# Changing a minibinder against a DUF1801 protein

The target is a DUF1801 domain-containing protein from Microbacteriaceae.

Target sequence: MNSTKPSTPDQFFAGLPSGAKVALERLRAVIRTAVPEAEEVLGYGIPTYRLAGKPLVSLGAASKHLSLYVMDTAFADTHAERLAGFDASGGAIRFTPAAPLPADLVQWVVEERVRAVTAA

Starting binder sequence: SLEDARAYFIDDLSDAEFEERFLIFLFVYADEIRDRLKATRSPRRRRLYRRALRRSARIARRIPEYTAAERRRITAELLAVLQQ

Predicted starting complex, target first:
């Protein structure tokens, strides 16, 4: 948890320790490439990505790890087989700068959320 | 941060914006509780933290069932666990 209170996503990333910053900026890039239309805001003080007014994912930095938060509380249960080997529960997928999430996993998570919010 | 959680739940939020921030708070809270659970050897604190994790998970699944006032009260109750 960052004790400084950023007011923009850019300020959030700028305030991170170097390893956390590099790791979360990589996720930021994957998300923005997968959903260029997504709005990036601060939700509860952390970067949150929204499509058509609905939240997709958020990026968190705790003292000992980083998190990709999926705005679906059943996500880890629903996708237990795909997430096997990752530290995941509820809507949270936890990782560290030393063991980053694979880009294809992050892209898949974001695409699952896009499908959920755009179900037509 | 969790220390400033009340600052994020002000009266000028739309219902949808409040629900979104509250869910994010619950995710952040659960991660902090998990870190504390891993760090403590106290049986009392471990029981307390496991209860907090279960409660936060139940609340997250039921966010639309709570009023804004109830969400603020729940936030204060959950944060009190971190002060023990």
């Amino acid at each position: 948890m960052n004790s400084t209170k950023p007011s923009t996503p850019d300020q959030f990333f700028a305030g991170l320790p170097s390893g956390a910053k590099v790791a979360l900026e990589r996720l930021r890039a994957v998300i923005r490439t997968a959903v260029p239309e997504a709005e990036e805001v601060l939700g509860y003080g952390i970067p949150t990505y929204r499509l058509a007014g609905k939240p997709l994912v958020s990026l968190g930095a705790a003292s000992k790890h980083l998190s990709l938060y999926v705005m679906d509380t059943a996500f880890a249960d629903t996708h237990a087989e795909r997430l096997a080997g990752f530290d995941a529960s509820g809507g949270a997928i936890r990782f560290t700068p030393a063991a980053p999430l694979p880009a294809d996993l992050v892209q898949w998570v974001v695409e699952e959320r896009v499908r959920a919010v755009t179900a037509a | 941060s969790l220390e400033d959680a009340r600052a994020y739940f002000i009266d000028d939020l739309s219902d949808a914006e409040f629900e979104e921030r509250f869910l994010i708070f619950l995710f952040v809270y659960a991660d902090e509780i998990r870190d504390r659970l891993k760090a403590t050897r106290s049986p009392r604190r471990r029981r307390l933290y496991r209860r907090a994790l279960r409660r936060s998970a139940r609340i997250a699944r039921r966010i639309p069932e709570y009023t804004a006032a109830e969400r603020r009260r729940i936030t204060a109750e959950l944060l009190a666990v971190l002060q023990q």

All structures and binding outcomes here are computed predictions, with no experiments behind them.

## 1. R34Y

Binder R34, on helix 1, hydrogen-bonds to target S89 and lies against target R94, another positive charge. With tyrosine, predicted binding is about the same. Y34 contacts target H65 and R94 and hydrogen-bonds to D87, perhaps an even trade. The starting design remains the running best.

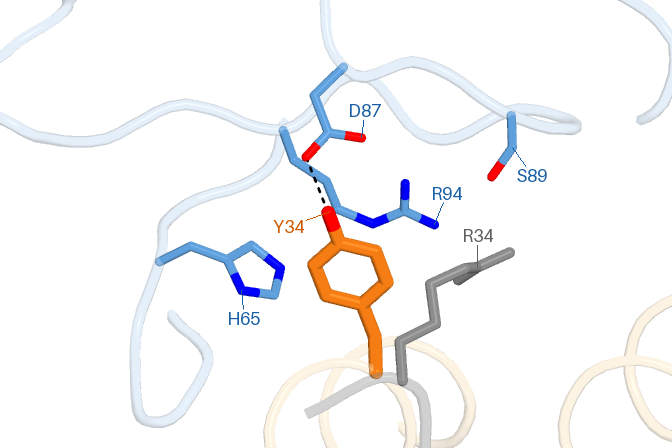
R34Y, with the old side chain gray, the new one orange, and target H65, D87, S89 and R94 blue. These views use one predicted model apiece and draw its polar contacts as dashes; the discussion ignores those that don't recur across predictions.

## 2. S1M, R21N, R34Y

R34Y returns with changes to binder loop residue S1, whose backbone hydrogen-bonds to target Y44, and helix residue R21, which leans on that tyrosine. The variant ranks level and is set aside. Binder M1 adds contacts with target Y44, G45 and I46, N21 bonds to the Y44 backbone, and Y34 again reaches target D87, all without evident net benefit.

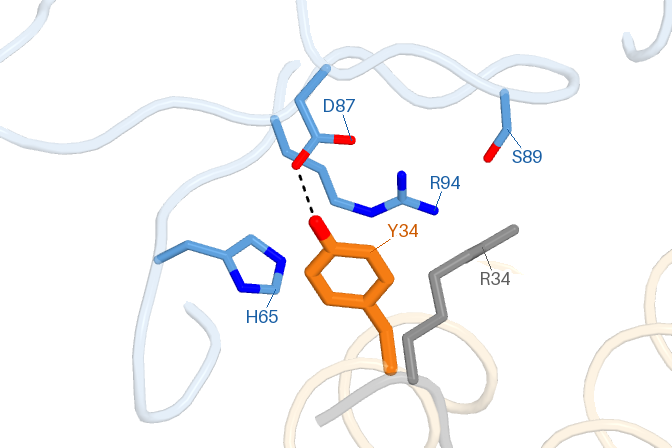
R34Y beside target H65, D87, S89 and R94.

## 3. E20L

Binder E20, on helix 1, forms a salt bridge with target R50 and touches P55. Leucine leaves predicted binding essentially unchanged and is not kept. It rests on target T48 and P55, so nonpolar contact may offset the lost charge pair.

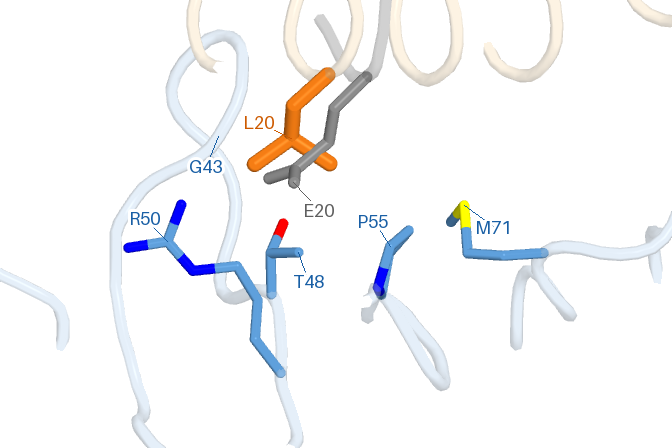
E20L near target T48, R50 and P55.

## 4. Y8F, R21Q, D31E

Binder loop residue Y8 touches target Y44 and G45, and binder R21 touches Y44. Binder D31, on helix 1, hydrogen-bonds to target H65, S67 and Y69 and pairs with R94. The ranking holds steady, and the running best stays. F8 still meets target Y44, Q21 bonds to its backbone, and E31 keeps the H65 bond and salt bridge. The lost S67 and Y69 bonds may be dispensable, or compensated.

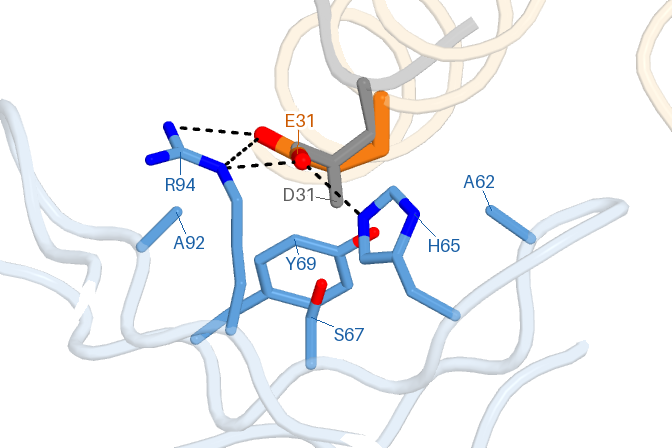
D31E among target H65, S67, Y69 and R94.

## 5. E20A, R21N, F27E

Binder F27, on helix 1, lies across target Y69, V70, T73 and G91, while binder E20 and R21 meet target R50 and Y44, respectively. Together the changes are expected neither to help nor to hurt, and are dropped. A20 has no stable contact, N21 bonds to the target's Y44 backbone, and E27 touches target Y69, M71 and G91. Glutamate's carbon stem may partly replace the ring.

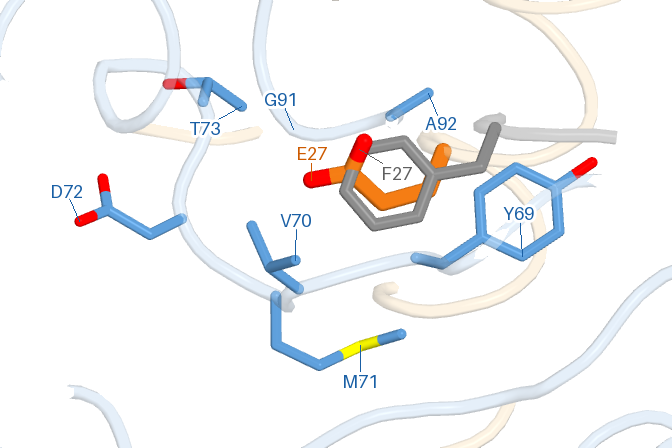
F27E with target Y69, M71, T73 and G91.

## 6. Y8W, F25M, F27H

Binder Y8 and helix 1 residue F25 both touch target Y44, while F27 covers the patch around target Y69. Predicted binding is much weaker. W8 and M25 still reach Y44, and H27 touches target Y69, M71 and G91 and bonds to the V70 backbone. These contacts do not explain the drop, and no single change can be blamed.

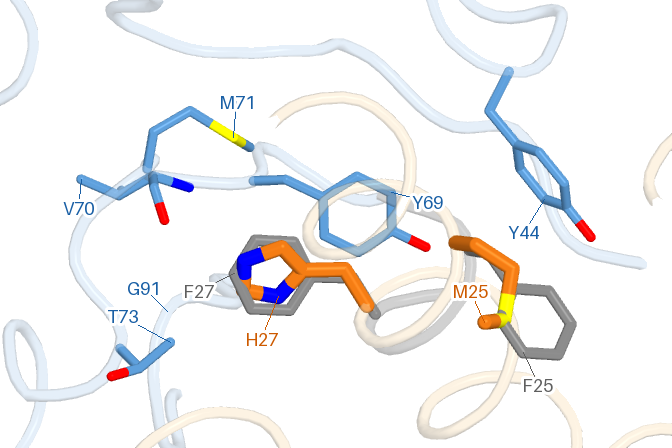
F27H and F25M near target Y44, Y69, V70 and M71.

## 7. F27M

Binder F27, resting on target Y69, V70, T73 and G91, now changes alone. The variant is a comparable predicted binder and does not replace the running best. M27 contacts target Y69, M71 and G91, suggesting that an aromatic ring is optional here.

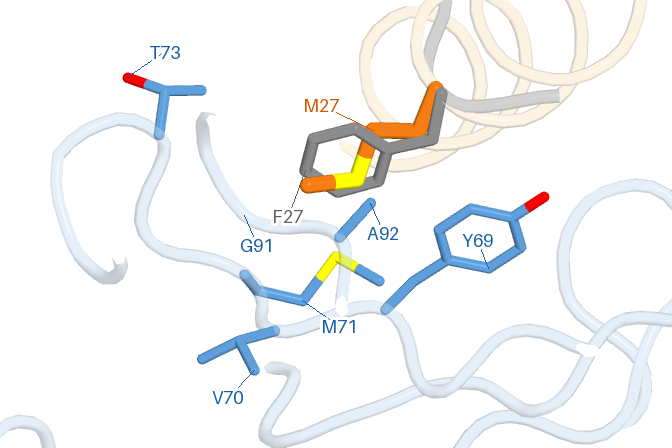
F27M beside target Y69, M71 and G91.

## 8. V28A

Binder V28, on helix 1, sits against target Y44 and Y69. Alanine is predicted to weaken binding greatly. A28 only grazes Y69, and binder S1 loses its backbone bond to Y44. Removing two methyl groups probably leaves a gap between the target's rings.

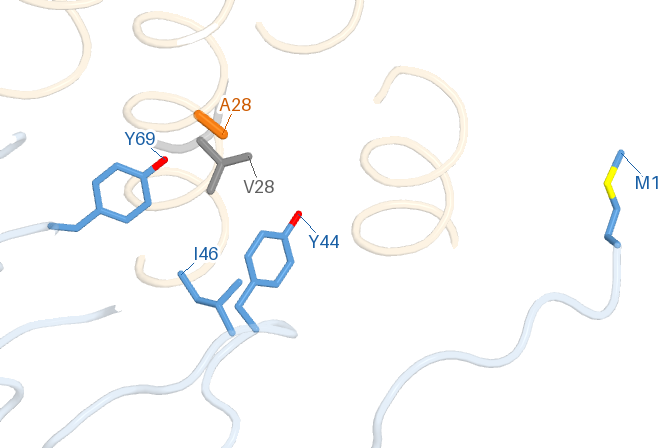
V28A with target Y44, I46 and Y69.

## 9. S1A

Binder S1 hydrogen-bonds through its backbone to target Y44. The variant ranks about equally, so serine stays. A1 keeps the bond and also touches Y44, which suggests the serine hydroxyl contributes little.

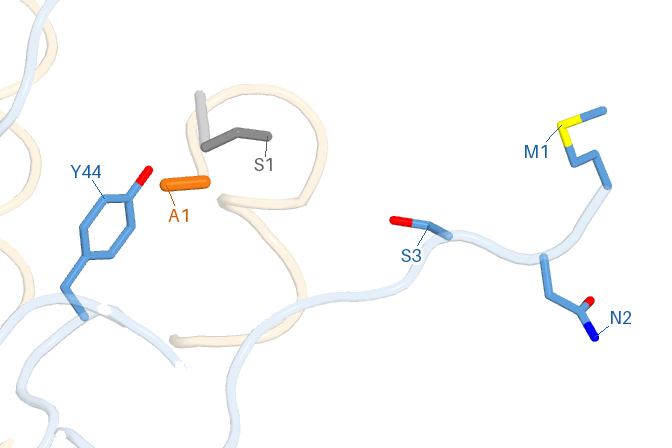
S1A near target M1, N2, S3 and Y44.

## 10. F25E

Binder F25 presses against target Y44. Glutamate makes a poorer predicted binder. E25 finds no lasting partner, binder S1 and A5 lose their Y44 contacts, and binder Y8 leaves target G45. The phenyl ring may help organize the binder's loop around Y44.

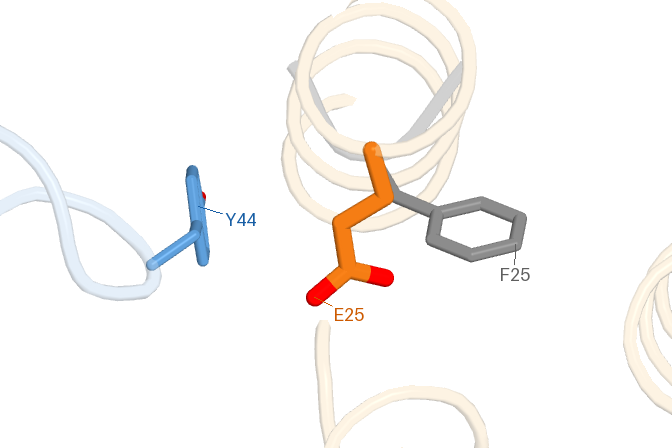
F25E beside target Y44.

## 11. Y8E

Binder Y8 covers target Y44 and G45. The change is expected to hurt. E8 makes no persistent target contact, probably because a charged side chain prefers water and cannot supply a ring's broad surface.

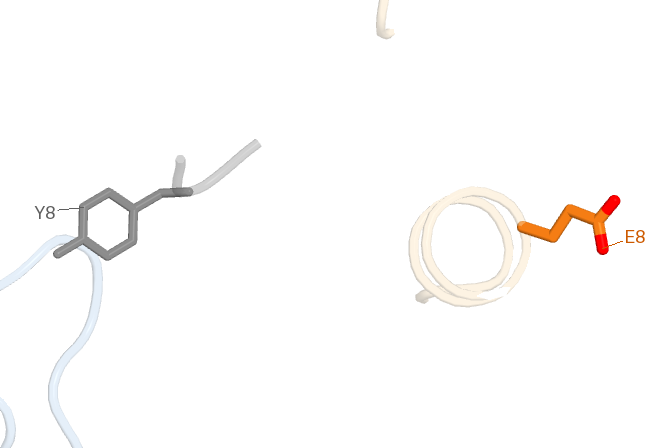
Y8E, with the old binder overlaid on the new pose and no target residue near enough to draw.

## 12. S1L, F27Y, D31T

Binder S1 bonds to target Y44, F27 covers the target's Y69 patch, and D31 engages target H65, S67, Y69 and R94. The variant ranks far worse. It cannot be placed reliably on the target, so its contacts are unknown. Losing the charge at position 31 is a plausible cause, but the changes cannot be separated.

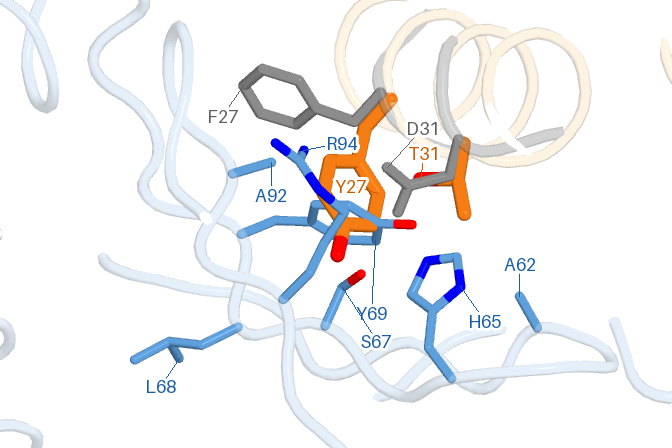
F27Y and D31T overlaid on the earlier design's pose, near target H65, S67, Y69 and R94.

## 13. D31W

Binder D31 sits in a polar network with target H65, S67, Y69 and R94. With tryptophan, predicted binding is far weaker. The binder docks differently, with W31 against target G53, K54 and P55. A bulky neutral ring probably neither fits the original site nor satisfies its polar groups, whereas glutamate preserves the salt bridge.

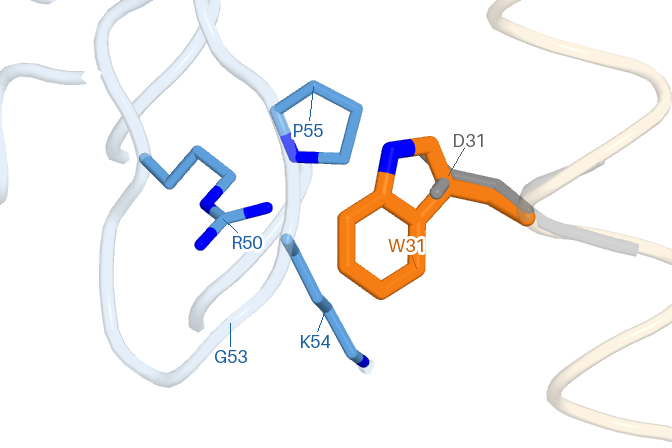
D31W, with the old binder overlaid on the new pose, near target R50, G53, K54 and P55.

## 14. S1M, R34Y, A68N

Binder S1 bonds to target Y44, R34 meets target S89 and R94, and A68, on helix 3, has no regular target contact. This variant is a better predicted binder and becomes the running best, carrying all three changes forward. Binder M1 keeps the backbone bond and spreads over target Y44, G45 and I46. Y34 bonds to target D87 and removes the like-charge pairing with R94, while N68 stays off the interface.

Variant 2 shares S1M and R34Y yet ranks level. Keeping R21 or adding N68 may matter, but the contacts do not settle which.

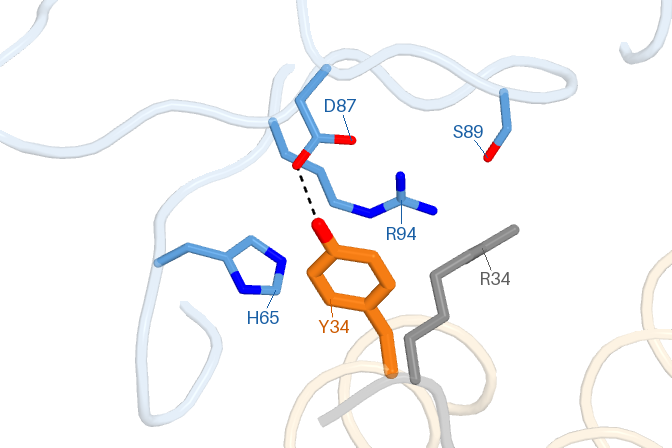
R34Y among target H65, D87, S89 and R94.

## 15. E20L

In the new running best, binder E20 still pairs with target R50 and touches P55. Leucine is now predicted to strengthen binding, and this variant becomes the running best. L20 contacts target G43, T48, R50 and P55. Binder L23 gains target P55 and F27 gains target D72 and T73, although D31 and Y34 lose target H65. Leucine seems to seat more fully than in variant 3, a reminder that a change's effect can depend on the surrounding sequence.

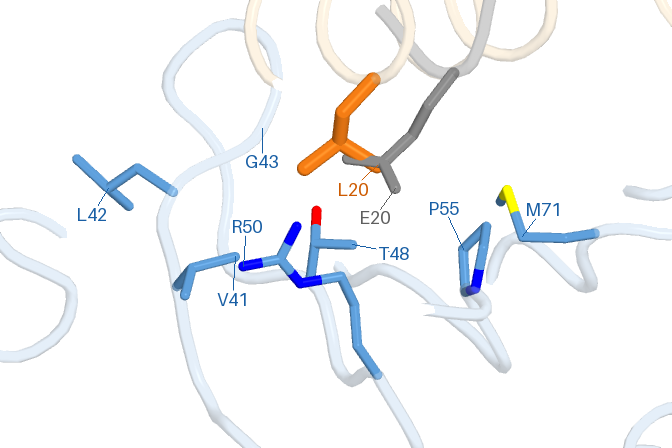
E20L with target G43, T48, R50 and P55.

## 16. L23F, V28I, D35Q

On binder helix 1, L23 touches target P55 and M71, V28 touches target Y44 and Y69, and D35 hydrogen-bonds to target H65. Predicted binding hardly moves, and the changes are not kept. F23 retains leucine's partners, I28 adds target I46, and Q35 touches H65 without the bond. These positions appear to accept modest extra bulk.

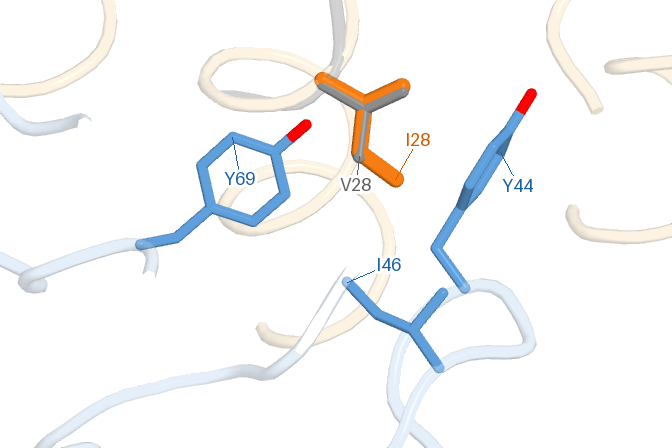
V28I beside target Y44, I46 and Y69.

## The final design and what the target wants

The overall best is variant 15, which carries S1M, E20L, R34Y and A68N and is a far better predicted binder than the start.

Final binder sequence: MLEDARAYFIDDLSDAEFELRFLIFLFVYADEIYDRLKATRSPRRRRLYRRALRRSARIARRIPEYTNAERRRITAELLAVLQQ

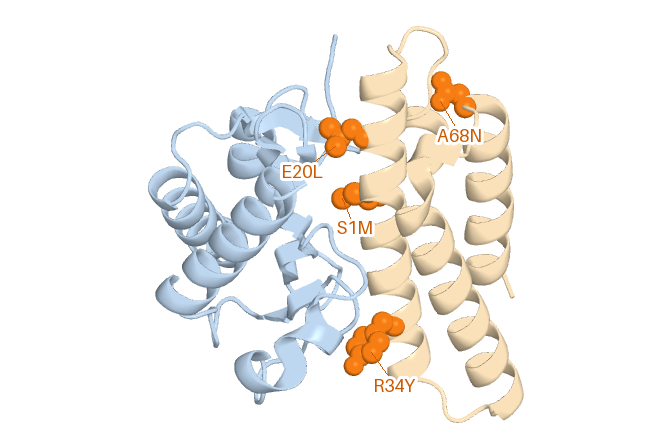
The final complex, with the target pale blue, the binder pale orange and side chains changed from the start as orange spheres.

The predictions favor a nonpolar enclosure around target Y44, built from binder Y8, I24, F25 and V28, with valine or isoleucine at 28 also reaching target Y69. Nearby, they favor an acidic residue at binder position 31, facing target R94. Position 27 accepts phenylalanine or methionine. Methionine at 1 and tyrosine at 34 are favored only in the combination that includes N68, and leucine at 20 helps on that background.

The predictions argue against glutamate at binder positions 8 or 25, alanine at 28 and tryptophan at 31. They also disfavor Y8W with F25M and F27H, and S1L with F27Y and D31T, though the responsible changes remain unresolved.